# Nanobody variants against a bacterial glutaredoxin family protein

The target is a bacterial glutaredoxin family protein: MPTKGEEKTTKKRRERKKAKKKQPRVLIFTTPTCPWCRRAKRYFREKGIRFKEIDVTKDPRAAKDLVRWTGQMGVPVIRIGNHFIVGFDKAKIDKLLDIKN

The starting nanobody, numbered sequentially along its chain: ELQLVESGGGLVQAGGSLTVSCAASGFAISTSSMGWSRQAPGKERELVAGILFGRIIYYADTVKGRFTISRDNAKNTLYLQMNSLKPEDTAMYYCARVGDDGGRNSYFHIYWGQGTQVTVSG

All structures and binding effects described here come from computation, and none has been measured.

## Round 1: tyrosine 58 to arginine

The binder's Tyr58, in CDR2, lies against Lys64 and Val67 on a target helix. Changing it to arginine is predicted to be severely damaging, and the starting design remains the running best. The variant cannot be placed reliably on the target, so there are no new contacts to read. Probably it both loses aromatic packing and brings a positive charge toward the target's Lys64 and Arg68.

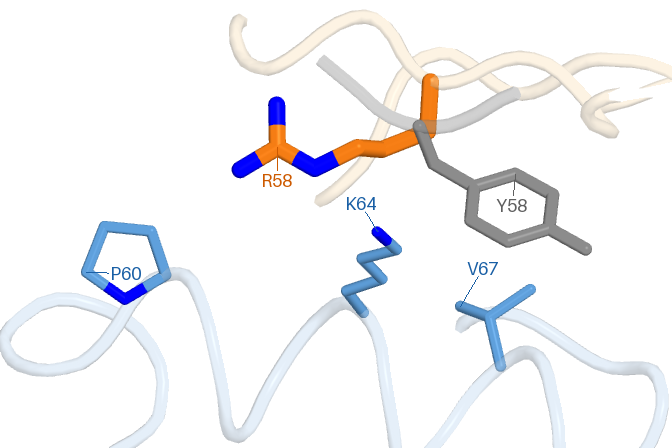
Tyrosine 58 to arginine, with the old side chain gray, the new one orange, and target Pro60, Lys64 and Val67 blue. These views use one predicted model apiece and draw its polar contacts as dashes; only those that persist from model to model count as bonds in the text.

## Round 2: glycine 102 to phenylalanine

Gly102, in CDR3, only grazes the target's Trp36. Phenylalanine here is predicted to be tolerated, with no real change, and is not kept. The new ring rests against Trp36, and the binder's Tyr107 gains contact with target Gly87. Extra contact at this spot apparently adds little.

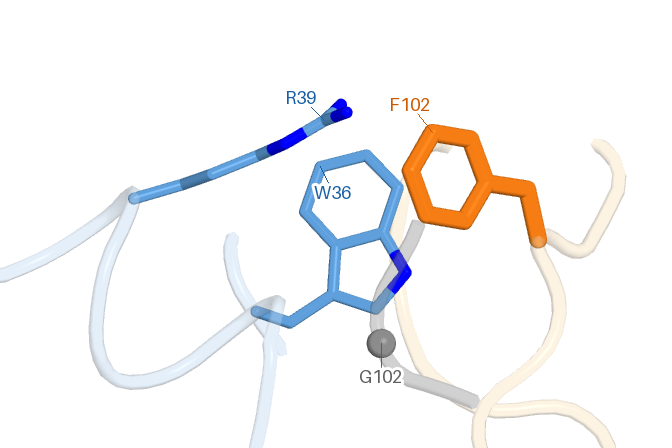
Glycine 102 to phenylalanine near target Trp36 and Arg39, with the old binder laid onto the new pose.

## Round 3: arginine 104 to lysine, serine 106 to arginine

In CDR3, Arg104 brushes target Trp36, while Ser106 contacts Trp36 and Phe88 and hydrogen bonds to the Phe88 backbone. The paired mutation is predicted to be tolerated without benefit, so the running best stands. Lys104 has no stable partner, Arg106 only skims the two rings, and binder Arg55 gains a hydrogen bond to the backbone of target Thr57. Either that gain offsets the losses, or the serine's contacts matter little.

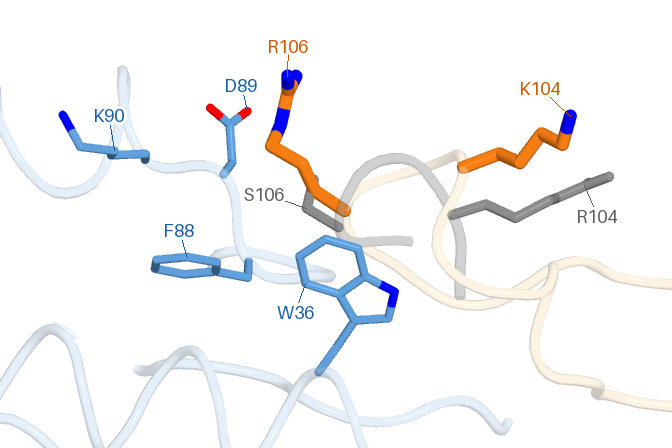
Serine 106 to arginine and arginine 104 to lysine, with target Trp36, Phe88, Asp89 and Lys90.

## Round 4: glycine 35 to threonine, glycine 50 to aspartate

Gly35 in CDR1 and Gly50 in CDR2 both sit just within reach of the target's Met73. Replacing them together is predicted to be highly damaging, and both glycines stay. No dependable pose emerges. The glycines may leave room for the methionine, which added bulk or a buried charge would spoil, but the two effects cannot be separated.

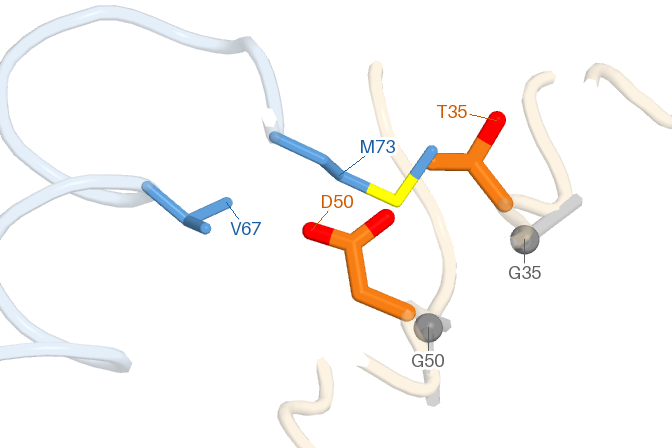
Glycine 50 to aspartate and glycine 35 to threonine near target Val67 and Met73, with the variant laid onto the earlier design's pose.

## Round 5: glycine 102 to serine, isoleucine 110 to tyrosine

Gly102 has only its glancing contact with target Trp36, and Ile110, further along CDR3, makes no consistent contact. This pair is predicted to be advantageous and becomes the running best. Ser102 lightly meets target Trp36 and Arg39, whereas Tyr110 lies against Gln72 and Met73 and hydrogen bonds to the Met73 backbone. A ring tipped with a hydroxyl suits a loop with accessible backbone, so tyrosine is the likelier contributor, although it is not tested alone.

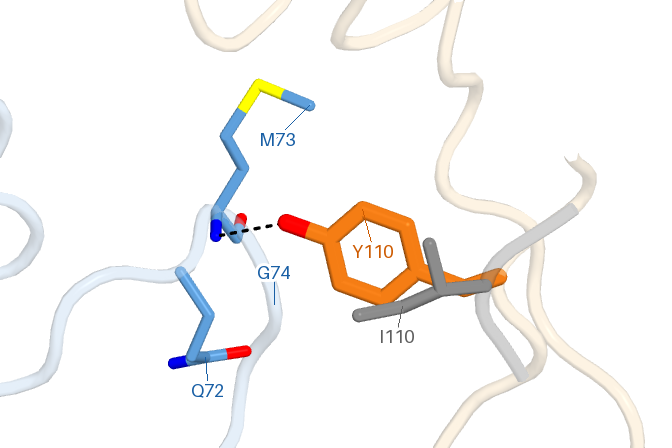
Isoleucine 110 to tyrosine, with target Gln72, Met73 and Gly74.

## Round 6: tyrosine 107 to glycine

The binder's Tyr107 leans on target Val86 and Gly87. Removing its side chain is predicted to be advantageous, and the glycine is carried forward. Gly107 makes only faint contact with target Trp36, Val75 and Pro76, so direct packing does not explain the gain. Less bulk or greater backbone freedom may let CDR3 settle more comfortably.

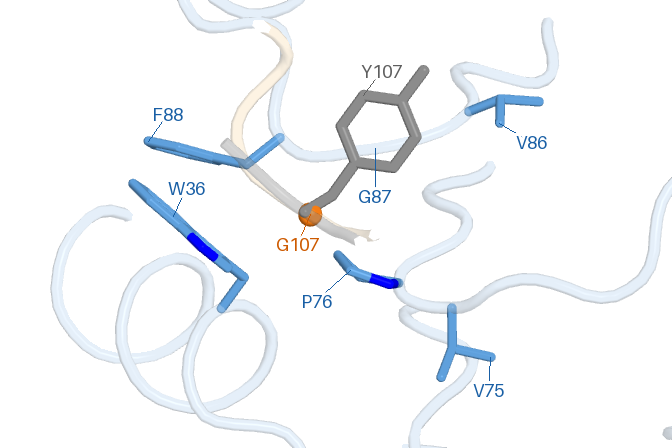
Tyrosine 107 to glycine, with target Trp36, Val75, Pro76, Val86, Gly87 and Phe88.

## Round 7: arginine 55 to histidine, phenylalanine 108 to methionine

Arg55 in CDR2 hydrogen bonds to the backbone of target Thr57, and Phe108 in CDR3 nestles among target Gln72, Gly74, Val75 and Val86. Together the mutations are predicted to be damaging and are dropped. His55 keeps the hydrogen bond and adds packing against Thr57. Met108 loses Gln72, and binder Ser106 loses its packing with target Phe88. This suggests, without isolating it, that a flexible chain fills the site less well than a flat ring.

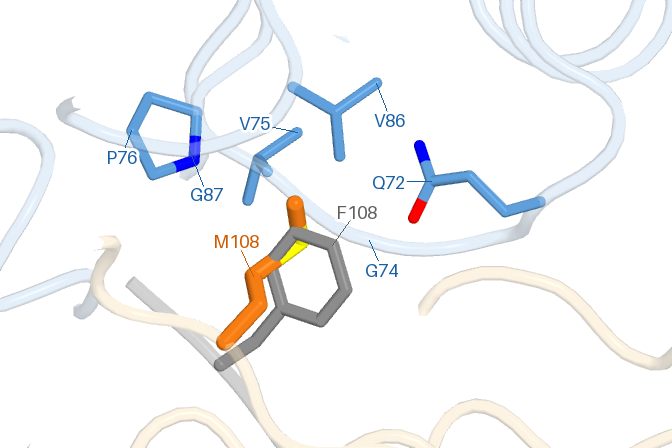
Phenylalanine 108 to methionine, with target Gln72, Gly74, Val75 and Val86.

## Round 8: isoleucine 29 to phenylalanine, serine 33 to threonine

In CDR1, Ile29 has no lasting contact with the target, while Ser33 touches target Met73. The combination is predicted to be advantageous, and both mutations join the running best. Phe29 also lacks a target partner, and Thr33 stays against Met73. Binder Tyr58 gains target Arg68, while binder Leu52 and Phe53 lose Ala63, and Phe53 also loses Val75. A snugger fit around the methionine or a reshaped CDR1 could be responsible; the contacts do not decide it.

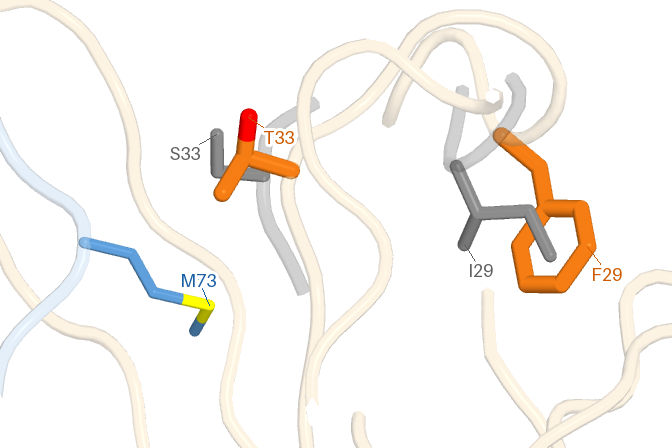
Serine 33 to threonine and isoleucine 29 to phenylalanine, with target Met73.

## Round 9: arginine 104 to proline

The binder's Arg104 still only brushes target Trp36. Proline is predicted to be tolerated, leaving things about level, and is not adopted. It makes the same marginal contact. Since lysine is also accepted in round 3, this side chain seems to contribute little.

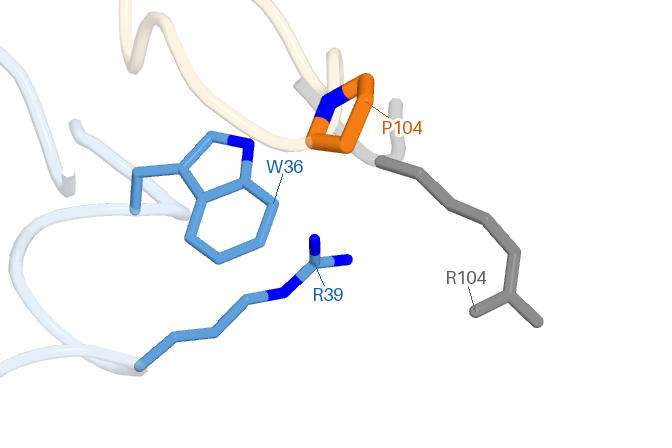
Arginine 104 to proline, with target Trp36 and Arg39.

## Round 10: serine 102 to leucine, phenylalanine 108 to arginine

Ser102 lies at the fringe of target Trp36 and Arg39, and Phe108 occupies its site between the target's Gln72 to Val75 stretch and Val86. The predicted effect of changing both is damaging, so neither mutation is kept. Arg108 finds no steady partner, while Leu102 reaches target Gly74 and Val75, forming a backbone hydrogen bond with the latter. Binder Asp101 gains contacts with target Pro35 and Trp36, and the binder's own Lys64 comes near the like-charged target Arg68. The largely nonpolar site probably disfavors arginine, and the rearranged loop does not compensate.

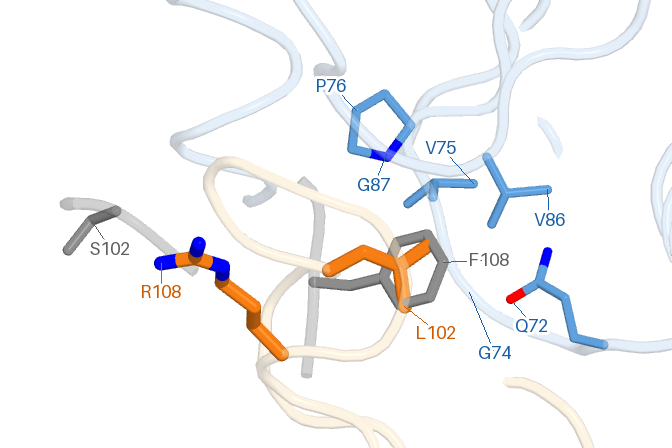
Serine 102 to leucine and phenylalanine 108 to arginine near target Gln72, Gly74, Val75 and Val86, with the old binder laid onto the new pose.

## Round 11: leucine 52 to phenylalanine

Leu52, in CDR2, bridges target Val67 and Met73. Phenylalanine is predicted to be damaging, and leucine stays. The ring keeps both contacts and adds Ala63, but binder Ile56 trades target Lys64 for Thr57, and binder Tyr58 loses Arg68. The larger side chain seems to displace its neighbors along the target helix.

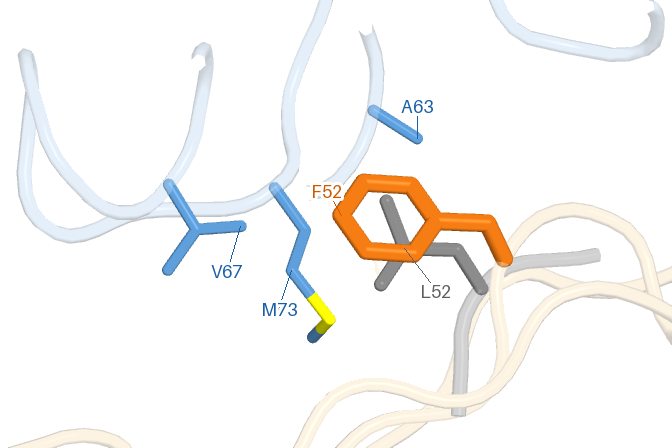
Leucine 52 to phenylalanine, with target Ala63, Val67 and Met73.

## Round 12: serine 102 to glycine, tyrosine 110 to phenylalanine

Ser102 makes only light contact with target Trp36 and Arg39, whereas Tyr110 covers target Gln72 and Met73 and bonds to the Met73 backbone. These mutations are predicted to be damaging and are set aside. Gly102 has no stable contact, and Phe110 loses the hydrogen bond and hardly reaches Met73, although binder Asp101 gains a hydrogen bond to target Trp36. The tyrosine hydroxyl probably holds the ring in place, but position 102 again changes alongside it.

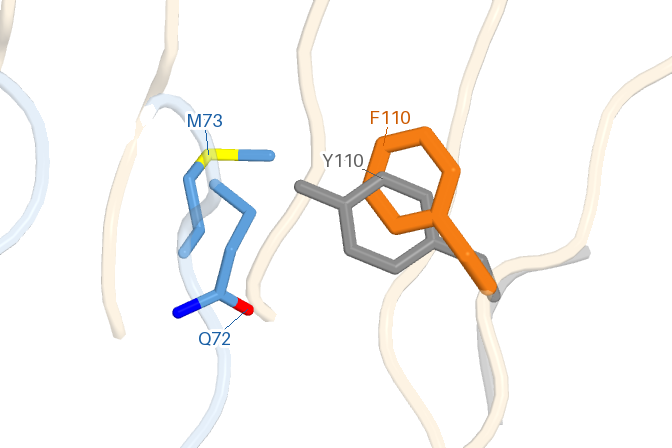
Tyrosine 110 to phenylalanine, with target Gln72 and Met73.

## Round 13: threonine 33 to valine, serine 106 to aspartate

The binder's Thr33 rests on target Met73, and its Ser106 shares a backbone hydrogen bond with target Phe88. The pair is predicted to be damaging, leaving the running best unchanged. Both contacts survive. Binder Leu52 and Phe53 recover the contacts lost in round 8, while binder Arg55 loses its bond to target Thr57. The cause is unclear: Asp106 may be repelled by target Asp89, or the threonine hydroxyl may help position CDR2.

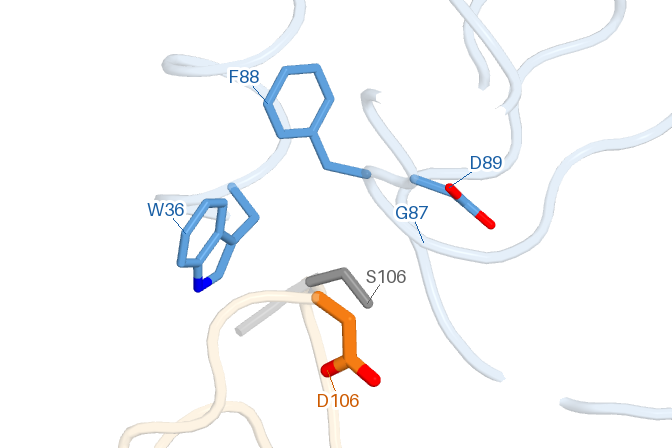
Serine 106 to aspartate, with target Trp36, Gly87, Phe88 and Asp89.

## Round 14: leucine 52 to tyrosine

Here tyrosine replaces the binder leucine that spans target Val67 and Met73. It is predicted to be strongly damaging and is discarded. Tyr52 additionally reaches target Val56 and Ala63, but the disturbances of round 11 return, and binder Phe53 loses Val56. Crowding is again the likely explanation, perhaps worsened by a hydroxyl in nonpolar surroundings.

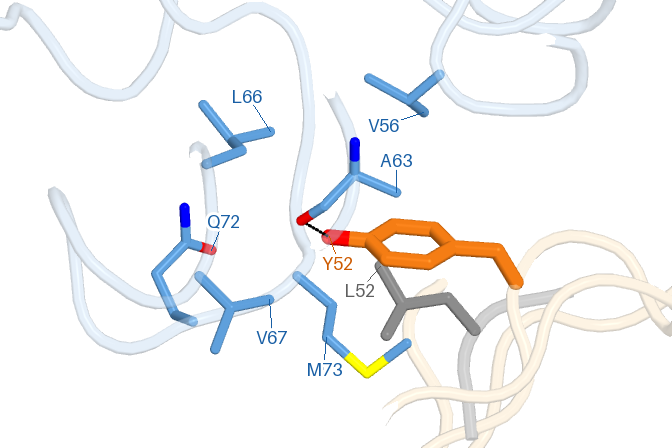
Leucine 52 to tyrosine, with target Val56, Ala63, Val67 and Met73.

## Round 15: isoleucine 56 to threonine, glycine 107 to tyrosine

Ile56 in CDR2 covers target Pro60, Ala63 and Lys64, while Gly107 skirts target Trp36, Val75 and Pro76. The double mutation is predicted to be damaging and is not retained. Thr56 loses Ala63, Tyr107 touches target Gly87, and binder Phe53 exchanges Thr57 for Ala63 and Val75. Undoing round 6 could account for the result by itself, so any cost of the smaller, more polar threonine is uncertain.

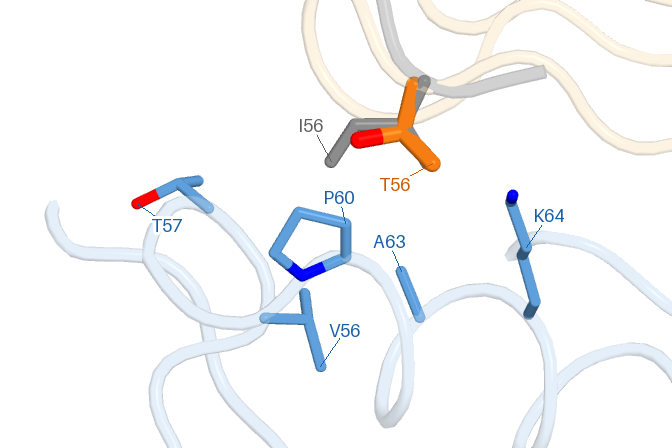
Isoleucine 56 to threonine, with target Val56, Thr57, Pro60, Ala63 and Lys64.

## Round 16: threonine 33 to tryptophan, aspartate 101 to tryptophan

Thr33 contacts target Met73, and the backbone of Asp101 in CDR3 hydrogen bonds to target Trp36. Two tryptophans here are predicted to be very damaging, and neither is kept. Trp33 touches target Val56 and Met73, while Trp101 keeps the bond and spreads over Trp36, Val86 and Gly87. However, the pose shifts: binder Arg55 meets target Pro60, Leu52 loses both Val67 and Met73, and Phe53 loses target Thr31. The added bulk probably levers CDR2 out of position.

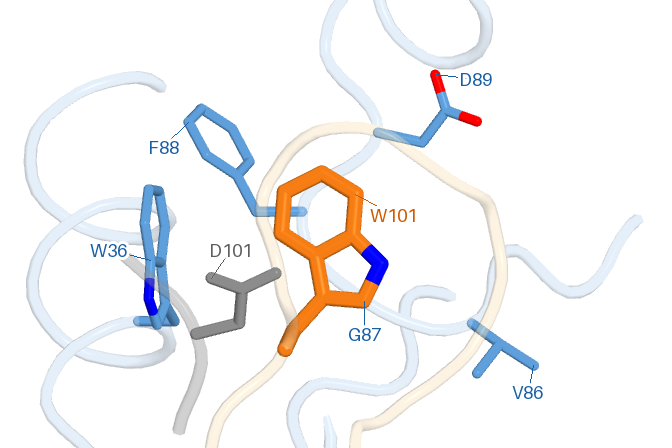
Aspartate 101 to tryptophan near target Trp36, Val86 and Gly87, with the old binder laid onto the new pose.

## The overall best design

The best design is that of round 8, which carries Phe29, Thr33, Ser102, Gly107 and Tyr110. Its interface is confidently modelled, and it is predicted to bind far better than the start.

Its sequence: ELQLVESGGGLVQAGGSLTVSCAASGFAFSTSTMGWSRQAPGKERELVAGILFGRIIYYADTVKGRFTISRDNAKNTLYLQMNSLKPEDTAMYYCARVGDDSGRNSGFHYYWGQGTQVTVSG

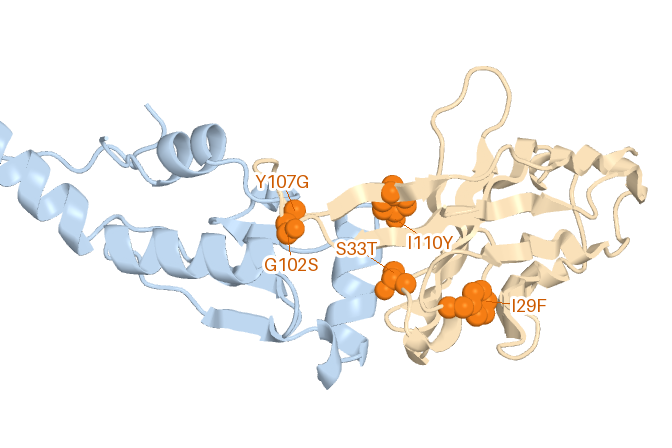
The whole final complex, with the target pale blue, the binder pale orange, and side chains that differ from the start as orange spheres.

## What this target wants from a binder

The predictions favor a close, uncrowded fit around target Met73, supplied by the binder's Thr33, Leu47, Leu52 and Val98, with glycines retained at 35 and 50. Leucine is preferred at 52 over either aromatic tried, even though the rings touch more of the target. Along the neighboring helical surface, the favored design presents nonpolar or aromatic side chains, Phe53, Ile56 and Tyr58, while Arg55 bonds to target backbone.

In CDR3, the predictions favor glycine at 107, phenylalanine at 108 against target Val75 and Val86, and tyrosine at 110 to bond with the Met73 backbone. Binder positions 102 and 104 look more permissive. Only positions 52, 58, 102, 104 and 107 are tested singly, so the other preferences rest on paired mutations or contacts alone.

The predictions argue against arginine at 58 and aromatic bulk at 52 and, less directly, against filling positions 35 and 50, replacing the ring at 108, or placing tryptophans at 33 and 101.